# Fitting a minibinder to a ribosomal protein acetyltransferase

The surface covered by the binder ran from an exposed β-strand edge, across a sheet bearing aliphatic and aromatic side chains, to loops rich in tyrosine and basic residues. It belongs to the [ribosomal protein bS18]-alanine N-acetyltransferase of a Nitrosomonadales bacterium. The 67-residue binder laid a short strand along that edge and three helices over the neighbouring surface. Every structure, and every gain, loss or lack of change described here, was computed rather than measured.

Target sequence: MGDIEKIASIEANCHISPWTKKNFLDSMSSENTFQVLKNDELIIGYYVASFAADECELLNITIKRDSQGKGFGKIALDHLINYCLKRETLNLFLEVRSSNKNAILLYENKGFNEVGIRPNYYKTSNGKEDAILMALSL

Starting binder: MNVEIESVEEFLESIEEKGEASLDEVFEELLGLIREFPDEEPEFRRIAVELYRAFIELRERWRALLQ

Structure prediction before any mutation:
């Protein structure tokens, strides 16, 4: 299977608004980092962040379910913050489900502040919920 | 406990060099973690494309070295 076919398969499986060819090519030229977390050589999670100008957007931190509750999310976030500082990033921002109180507390403890809300941004089992937009000045 | 963090490109390259696991198996494990993120989430496609981009770039480098 060719690499273009693999990318097209991802787009088809996402059921997100189709991108034009131009939008897709522009996305592939963006500066991103995909970091893998390992514990004793086993994959326990990852994070993905996107850089543009002086800003960084954290797209996702994911920790394996049986590895959660052990502080690994904080370790990933600390790694990203240090990565941003080395790049002289001025602002790090993210979006988080309004119901995700543990993540919101983690971000607040690291100095993030709520800066906005995107109404009905995330799906839930019986509707939608808001995204809380949070930012950290570096 | 020994937590290490490295770019996905460095990680995949290390797996290929060591031969400890199939690169395809590791790729599918990472994709499986991304799929735990609901596929209607606004960022799912961006995240999955970044994994595929890393995989494609590694394969391109290895193909060039074998010429």
């Amino acid at each position: 299977m060719g690499d273009i076919e693999k990318i097209a398969s991802i787009e088809a499986n996402c059921h997100i608004s189709p991108w034009t060819k131009k939008n897709f090519l522009d996305s592939m030229s963006s500066e991103n980092t995909f970091q893998v977390l390992k514990n004793d050589e086993l994959i326990i999670g990852y994070y993905v962040a996107s850089f543009a100008a002086d800003e960084c957007e954290l797209l996702n931190i994911t920790i394996k379910r049986d590895s959660q509750g052990k502080g690994f999310g904080k370790i990933a976030l600390d790694h990203l913050i240090n990565y941003c500082l080395k790049r002289e990033t001025l602002n790090l921002f993210l979006e988080v489900r309004s119901s995700n109180k543990n993540a919101i507390l983690l971000y607040e403890n690291k100095g993030f502040n709520e800066v906005g809300i995107r109404p009905n941004y995330y799906k839930t089992s019986n509707g939608k919920e808001d995204a809380i937009l949070m930012a950290l000045s570096l | 406990m020994n937590v290490e963090i490295e770019s996905v490109e460095e990680f995949l390259e290390s797996i290929e060099e060591k031969g400890e696991a199939s690169l395809d198996e590791v790729f599918e494990e990472l994709l499986g973690l991304i799929r735990e993120f609901p596929d209607e989430e606004p960022e799912f496609r961006r995240i999955a494309v970044e994994l595929y981009r890393a995989f494609i770039e590694l394969r391109e480098r290895w193909r060039a070295l074998l010429q």

Each design was made from, and compared with, the best one so far, called the parent sequence. Edits always refer to the binder, and three-letter residues belong to the target unless marked otherwise.

## Design 1

With methionine 1 to serine and isoleucine 56 to leucine, predicted binding came out weaker than for the parent sequence. The terminal methionine had rested on Phe72, and the isoleucine, in helix 3, on Ile7. The variant could not be placed reliably, so lost hydrophobic contact was only a possible cause.

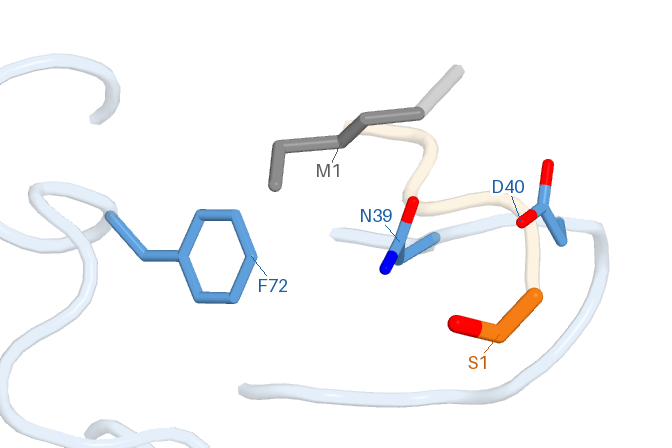
Methionine 1 to serine, overlaid on the parent pose near Asn39 and Phe72, with the old side chain gray, the new one orange and target residues blue. Only one of the repeated predictions is pictured each time, with dashes for its possible hydrogen bonds; only those that persist from model to model count as bonds in the text.

## Design 2

When glutamate 4 to glutamine and glutamate 40 to lysine were introduced, the computed verdict was impaired binding. Glutamine kept the strand's backbone hydrogen bond to Lys38 but, being neutral, lost the salt bridge. The new loop lysine left Lys123, perhaps repelled. Salt bridges from binder Glu41 to Arg97 and binder Arg46 to Glu57 also disappeared.

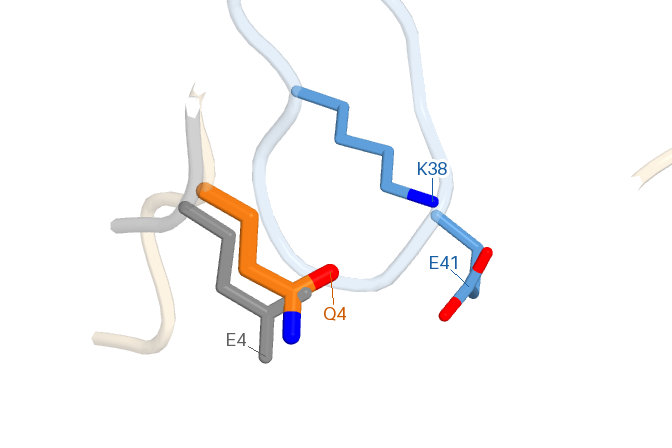
Glutamate 4 to glutamine, beside target Lys38 and Glu41.

## Design 3

Carrying valine 3 to isoleucine, glutamate 6 to lysine, leucine 33 to tyrosine and phenylalanine 44 to histidine, the binder was predicted to be far weaker than its parent. No dependable complex emerged. Lysine replaced a salt-bridge partner of Lys38 with a like charge, and tyrosine may have crowded Tyr46 and Lys64, but neither effect was isolated.

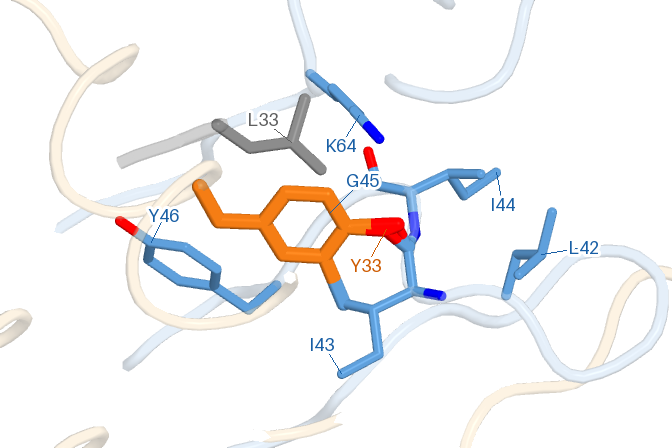
Leucine 33 to tyrosine, among target Ile43, Tyr46 and Lys64.

## Design 4

As I read the models, phenylalanine 11 to alanine with proline 42 to methionine was a large loss for binding. The helix 1 phenylalanine had covered Val36, Lys38 and Ile43, a spread that alanine cannot match. The proline had met Tyr121 and Tyr122 at the start of helix 3. The variant's position remained uncertain.

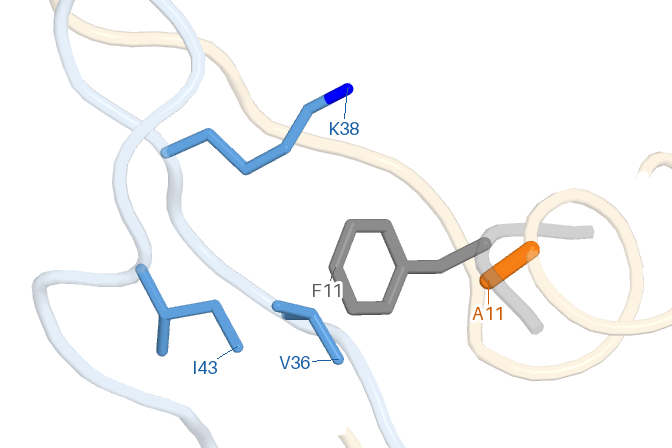
Phenylalanine 11 to alanine, overlaid on the parent pose near Val36, Lys38 and Ile43.

## Design 5

With glutamate 6 to valine and serine 7 to proline, the binder was expected to hold the target more tightly. Valine kept the backbone hydrogen bond to Val36 and exchanged a salt bridge with Lys38 for packing against it. Proline lay against Gln35, replacing a hydrogen bond. Valine favors strands and proline restricts the backbone, so the pair may have steadied this segment. Both edits were carried forward.

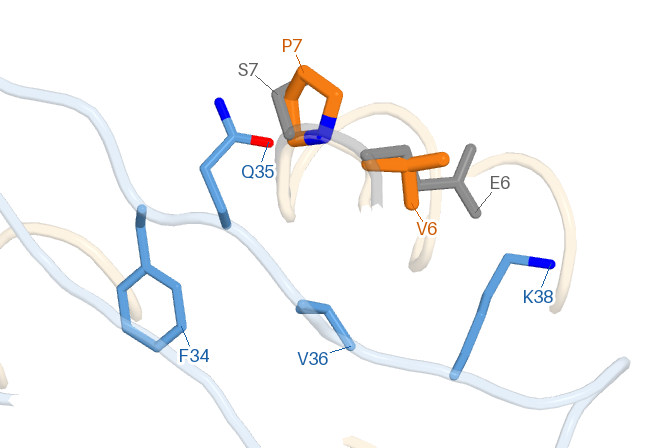
Glutamate 6 to valine and serine 7 to proline, along target Phe34, Gln35, Val36 and Lys38.

## Design 6

The variant combining glutamate 4 to arginine, valine 8 to threonine, phenylalanine 11 to leucine and glutamate 43 to proline was modelled as a much weaker binder. It had no trustworthy placement. Arginine put positive charge by Lys38, threonine brought a hydroxyl to Phe34 and Val36, and leucine removed an aromatic ring. Any relief from removing an acid near Glu57 and Glu95 was hidden.

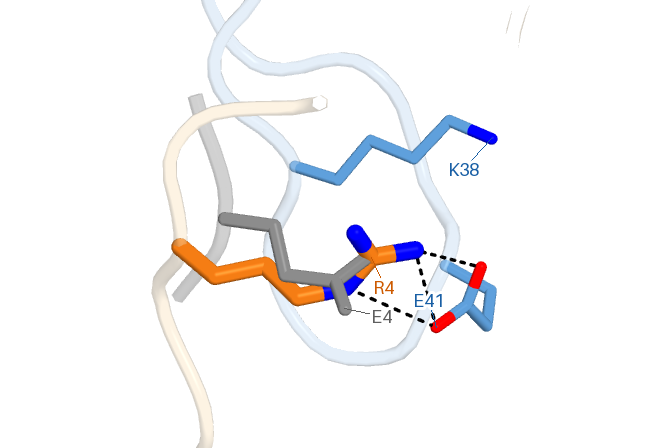
Glutamate 4 to arginine, near target Lys38 and Glu41.

## Design 7

With valine 3 to tyrosine and valine 8 to alanine, predicted binding came out far below the parent's. Position 3 had touched Ile44 and Phe72. Binder Val8 had both hydrogen-bonded to the Phe34 backbone and covered Phe34 and Val36. Alanine would leave that patch underfilled, but without a reliable structure either edit could have been responsible.

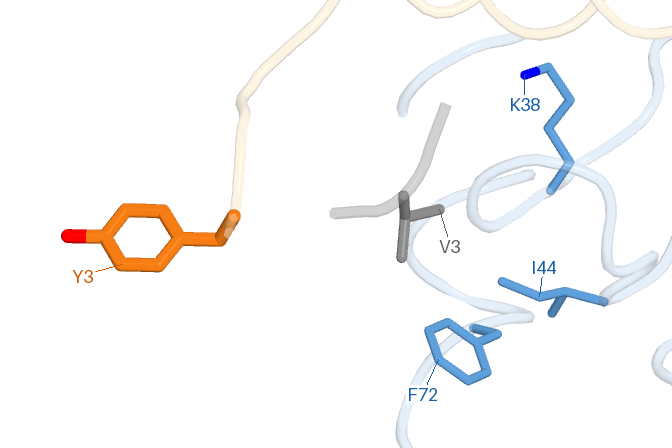
Valine 3 to tyrosine, overlaid on the parent pose near Lys38, Ile44 and Phe72.

## Design 8

Once glutamate 20 to aspartate and arginine 53 to valine were introduced, the computed verdict was severe impairment. Neither new residue touched the target consistently, and the old glutamate had merely sat near the like-charged Glu41. Binder Arg46 lost its bonds to Ser50 and Glu57, but the local contacts did not explain why.

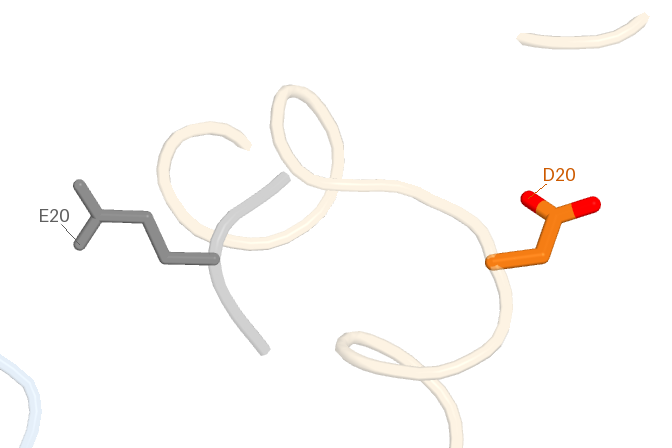
Glutamate 20 to aspartate, with the old binder overlaid on the new pose and no target residue close enough to draw.

## Design 9

Carrying isoleucine 34 to valine, isoleucine 47 to alanine, glutamate 50 to alanine and isoleucine 56 to leucine, the binder was probably weaker, by the calculations. Valine preserved contact with Phe34 and Tyr46, whereas helix 3 gave up much of its footing. Position 47 lost Tyr46, Leu59 and Asn60, position 50 its hydrogen bond to Asn32, and position 56 its hold on Ile7 and Ile10.

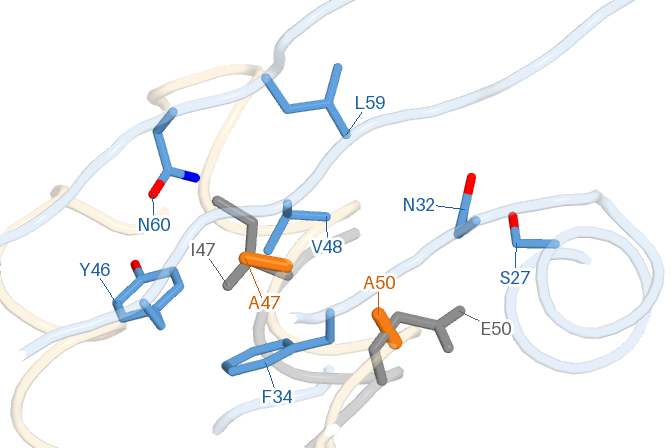
Isoleucine 47 and glutamate 50 to alanine, facing Asn32, Phe34, Tyr46, Val48 and Leu59.

## Design 10

To my eye, phenylalanine 11 to methionine with glutamate 20 to aspartate was a large loss for predicted binding. Methionine still reached Val36 and Ile43, but not Lys38 or Glu41, while the aspartate made no lasting contact. The binder shifted, and its Glu4 lost the Lys38 salt bridge. The ring may have mattered, although the same aspartate had appeared in design 8.

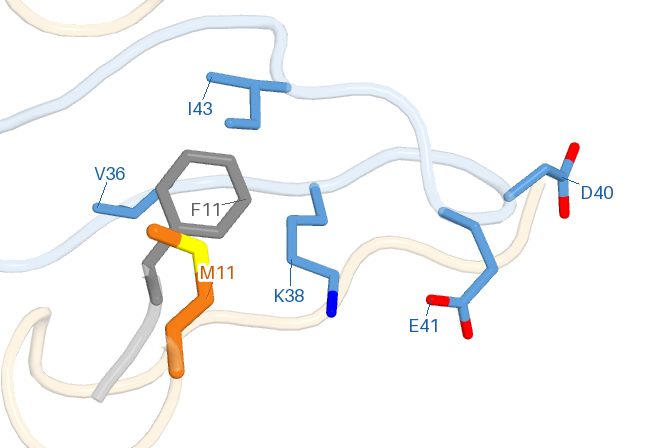
Phenylalanine 11 to methionine, near target Val36, Lys38, Glu41 and Ile43.

## Design 11

With glutamate 4 to phenylalanine and isoleucine 47 to tryptophan, the binder was expected to hold the target far less tightly. Phenylalanine could not pair with the charge of Lys38, and tryptophan may have been too large for the isoleucine's seat among Tyr46, Val48, Leu59 and Asn60. The model was too uncertain to confirm either idea.

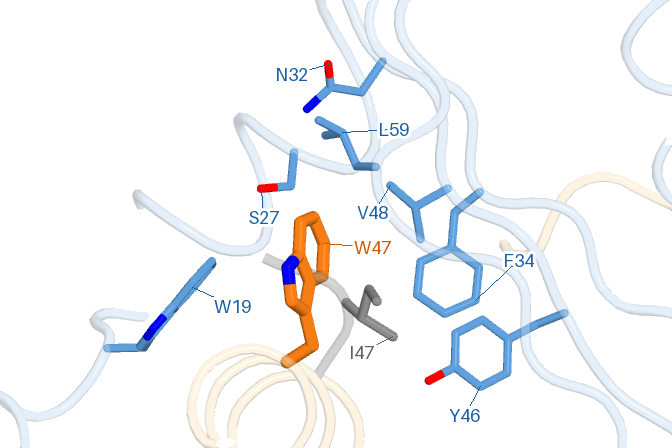
Isoleucine 47 to tryptophan, near target Phe34, Tyr46, Val48 and Leu59.

## Design 12

As a variant of the parent sequence, isoleucine 47 to histidine plus valine 49 to isoleucine gave a much weaker predicted binder. Histidine hydrogen-bonded to Glu57 and kept Leu59, but left Tyr46, Val48 and Asn60. Position 49 moved from Trp19, Phe24 and Ser27 to Ile16 as the binder repositioned. The new polar bond apparently did not repay the lost packing.

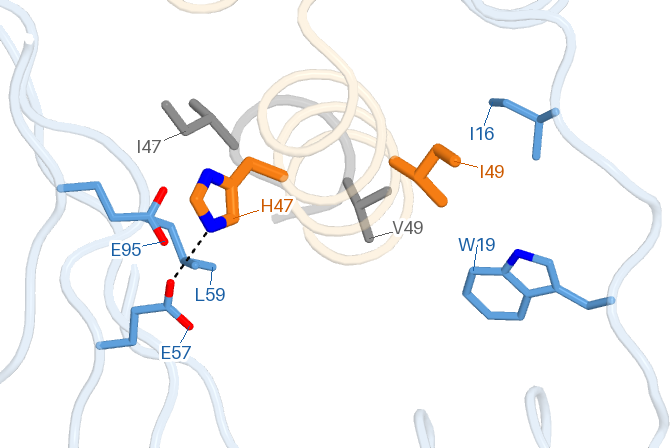
Isoleucine 47 to histidine and valine 49 to isoleucine, with the old binder overlaid on the new pose near Ile16, Trp19, Glu57 and Leu59.

## Design 13

With glutamate 29 to aspartate and glutamate 36 to leucine, computed binding came out weaker than the parent's. In helix 2, the aspartate lost the Lys64 salt bridge and only grazed Ile43, suggesting that reach mattered as well as charge. Position 36 was peripheral before and after.

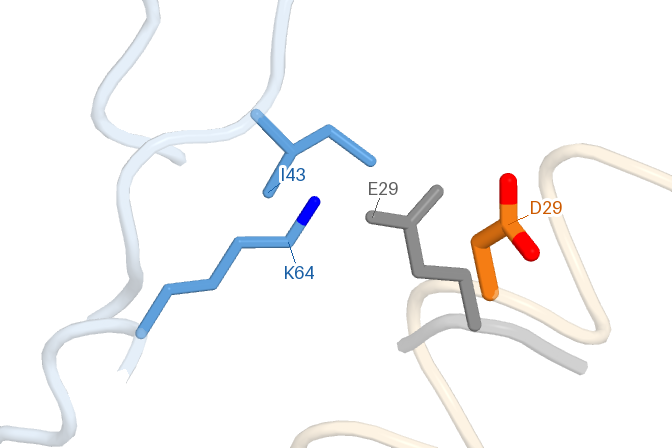
Glutamate 29 to aspartate, beside Ile43 and Lys64.

## Design 14

When methionine 1 to asparagine, valine 3 to isoleucine, valine 26 to serine and tyrosine 52 to arginine were introduced, the predicted verdict was impairment. Position 1 lost Phe72, position 3 traded Ile44 for Asn39 and Ile75, and position 26 stayed marginal. The helix 3 tyrosine had covered Ile10, Cys14, Ile16 and Trp19. In the shifted complex, arginine made no persistent contact, plausibly because that patch is nonpolar.

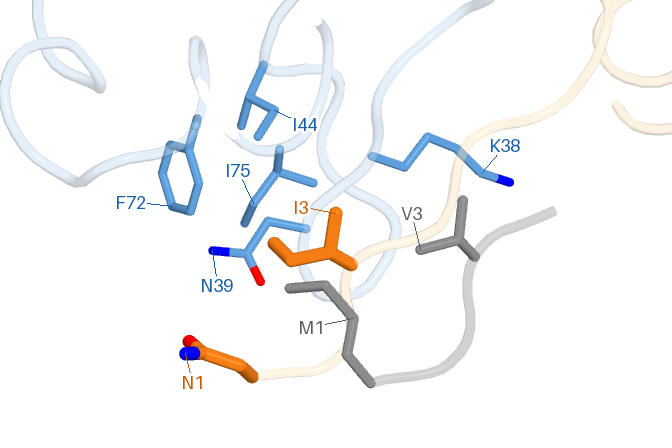
Methionine 1 to asparagine and valine 3 to isoleucine, with the old binder overlaid on the new pose near Asn39, Ile44, Phe72 and Ile75.

## Design 15

Carrying valine 3 to tyrosine, isoleucine 5 to valine, isoleucine 34 to valine and aspartate 39 to glutamate, the binder was predicted to be stronger than its parent. Tyrosine added Asn39 to the contacts with Ile44 and Phe72. The strand's new valine lost Ile75 but gained a backbone hydrogen bond to His79. Position 34 kept its aromatic partners, and position 39 remained unengaged. All four edits were retained, with the credit undivided. Tyrosine's acceptance here cast suspicion on the alanine in design 7.

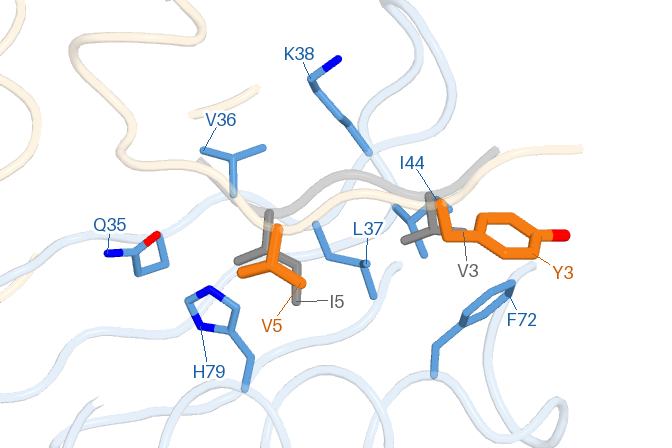
Valine 3 to tyrosine and isoleucine 5 to valine, near Leu37, Ile44, Phe72 and His79.

## Design 16

The way I read the models, glutamate 20 to lysine with glutamate 41 to arginine was a gain for binding. Both lay in loops. Lysine replaced a like-charge encounter with target Glu41 by direct contact, which binder Ala21 joined. Arginine gave up the Arg97 salt bridge but lay against Tyr121 and hydrogen-bonded to it. Better charge matching, the tyrosine contact or both may have helped, and both edits were kept.

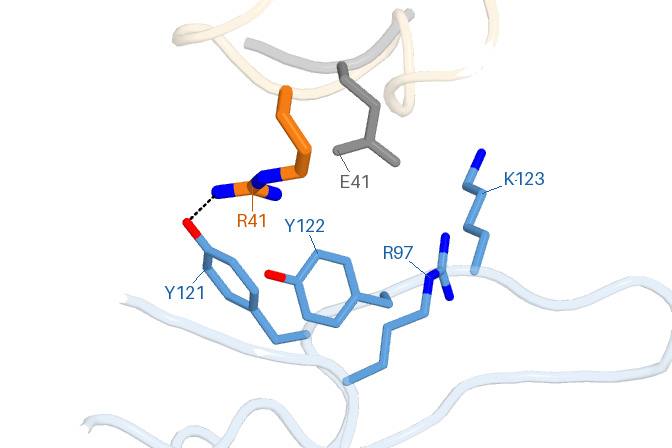
Glutamate 41 to arginine, near Arg97, Tyr121, Tyr122 and Lys123.

## Design 17

With leucine 31 to methionine and proline 38 to valine, the binder was expected to grip the target far less well. The proline had only brushed Arg97, and position 31, in helix 2, had no regular partner. The binder moved and its Glu40 left Lys123. Direct contacts explained little, though internal packing or loop shape may have changed.

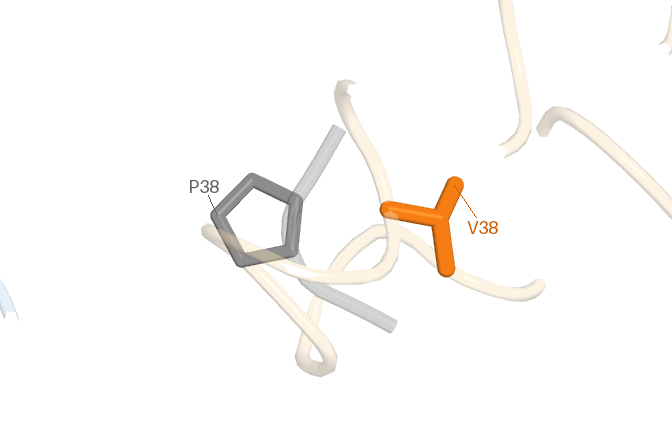
Proline 38 to valine, with the old binder overlaid on the new pose and no target residue close enough to draw.

## Design 18

The variant with tyrosine 3 to valine, glutamate 4 to tryptophan, leucine 33 to arginine and leucine 51 to tyrosine was modelled as a far weaker binder. Valine lost Asn39, and tryptophan touched Lys38 without a salt bridge. Arginine abandoned Tyr46 and Lys64, perhaps repelled by the latter. The new tyrosine kept Phe34 and hydrogen-bonded to Asn32, evidently too little to rescue the displaced binder.

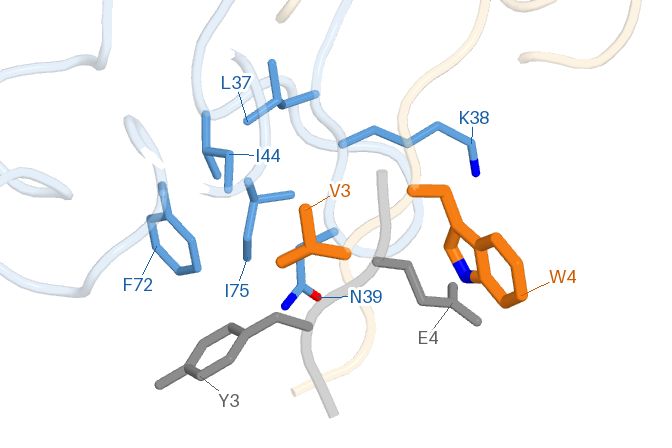
Tyrosine 3 to valine and glutamate 4 to tryptophan, near Lys38, Asn39, Ile44 and Phe72.

## Design 19

With methionine 1 to serine, tyrosine 3 to glutamate, valine 8 to alanine and glutamate 57 to alanine, predicted binding came out far weaker. No convincing complex formed. Positions 1 and 57 had contributed little contact, so I suspected the charge placed by Ile44 and Phe72, or the reduced cover over Phe34 and Val36.

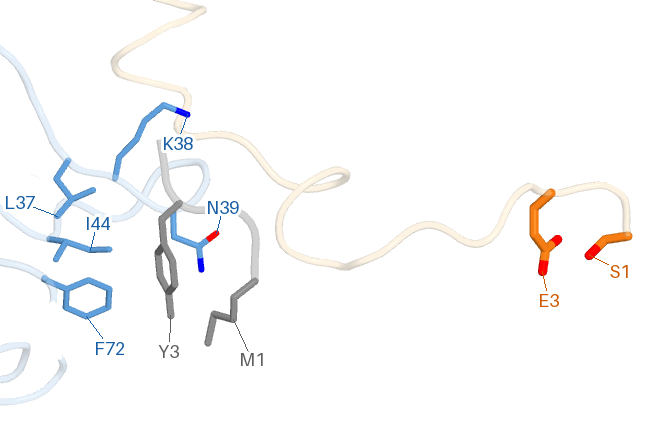
Tyrosine 3 to glutamate and methionine 1 to serine, overlaid on the parent pose near Asn39, Ile44 and Phe72.

## What this target wants from a binder

Design 16 was the best overall, combining its own edits with those of designs 5 and 15. It had a confidently modelled interface and far better predicted binding than the start.

Final binder: MNYEVVPVEEFLESIEEKGKASLDEVFEELLGLVREFPEERPEFRRIAVELYRAFIELRERWRALLQ

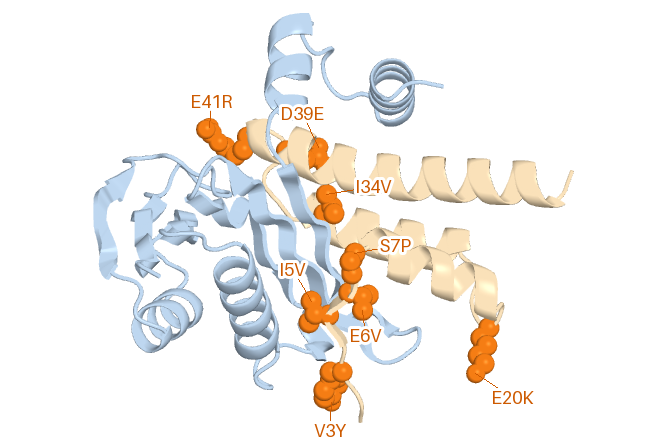
The whole final complex, with the target pale blue, the binder pale orange and side chains that differ from the start as orange spheres.

Because edits came in groups, individual preferences remain inferences. The predictions favor backbone pairing from binder positions 4, 6 and 8 to Lys38, Val36 and Phe34, with valines at 5, 6 and 8 and proline at 7. They favor aromatic rings at 3, 11 and 52, over Phe72, Val36 and Ile10 respectively, and medium aliphatic side chains at 33, 34 and 47 around Tyr46.

Among polar positions, they favor glutamates at 4 and 29 for Lys38 and Lys64, and at 50 for Asn32. They also favor lysine at 20 by target Glu41 and arginine at 41 against Tyr121.

They disfavor removing the acid at 4, shortening it at 29, shrinking 8 or 11, and putting tiny, bulky or polar residues at 47. Positions with little target contact, such as 31, 38 and 53, should not be assumed free to change.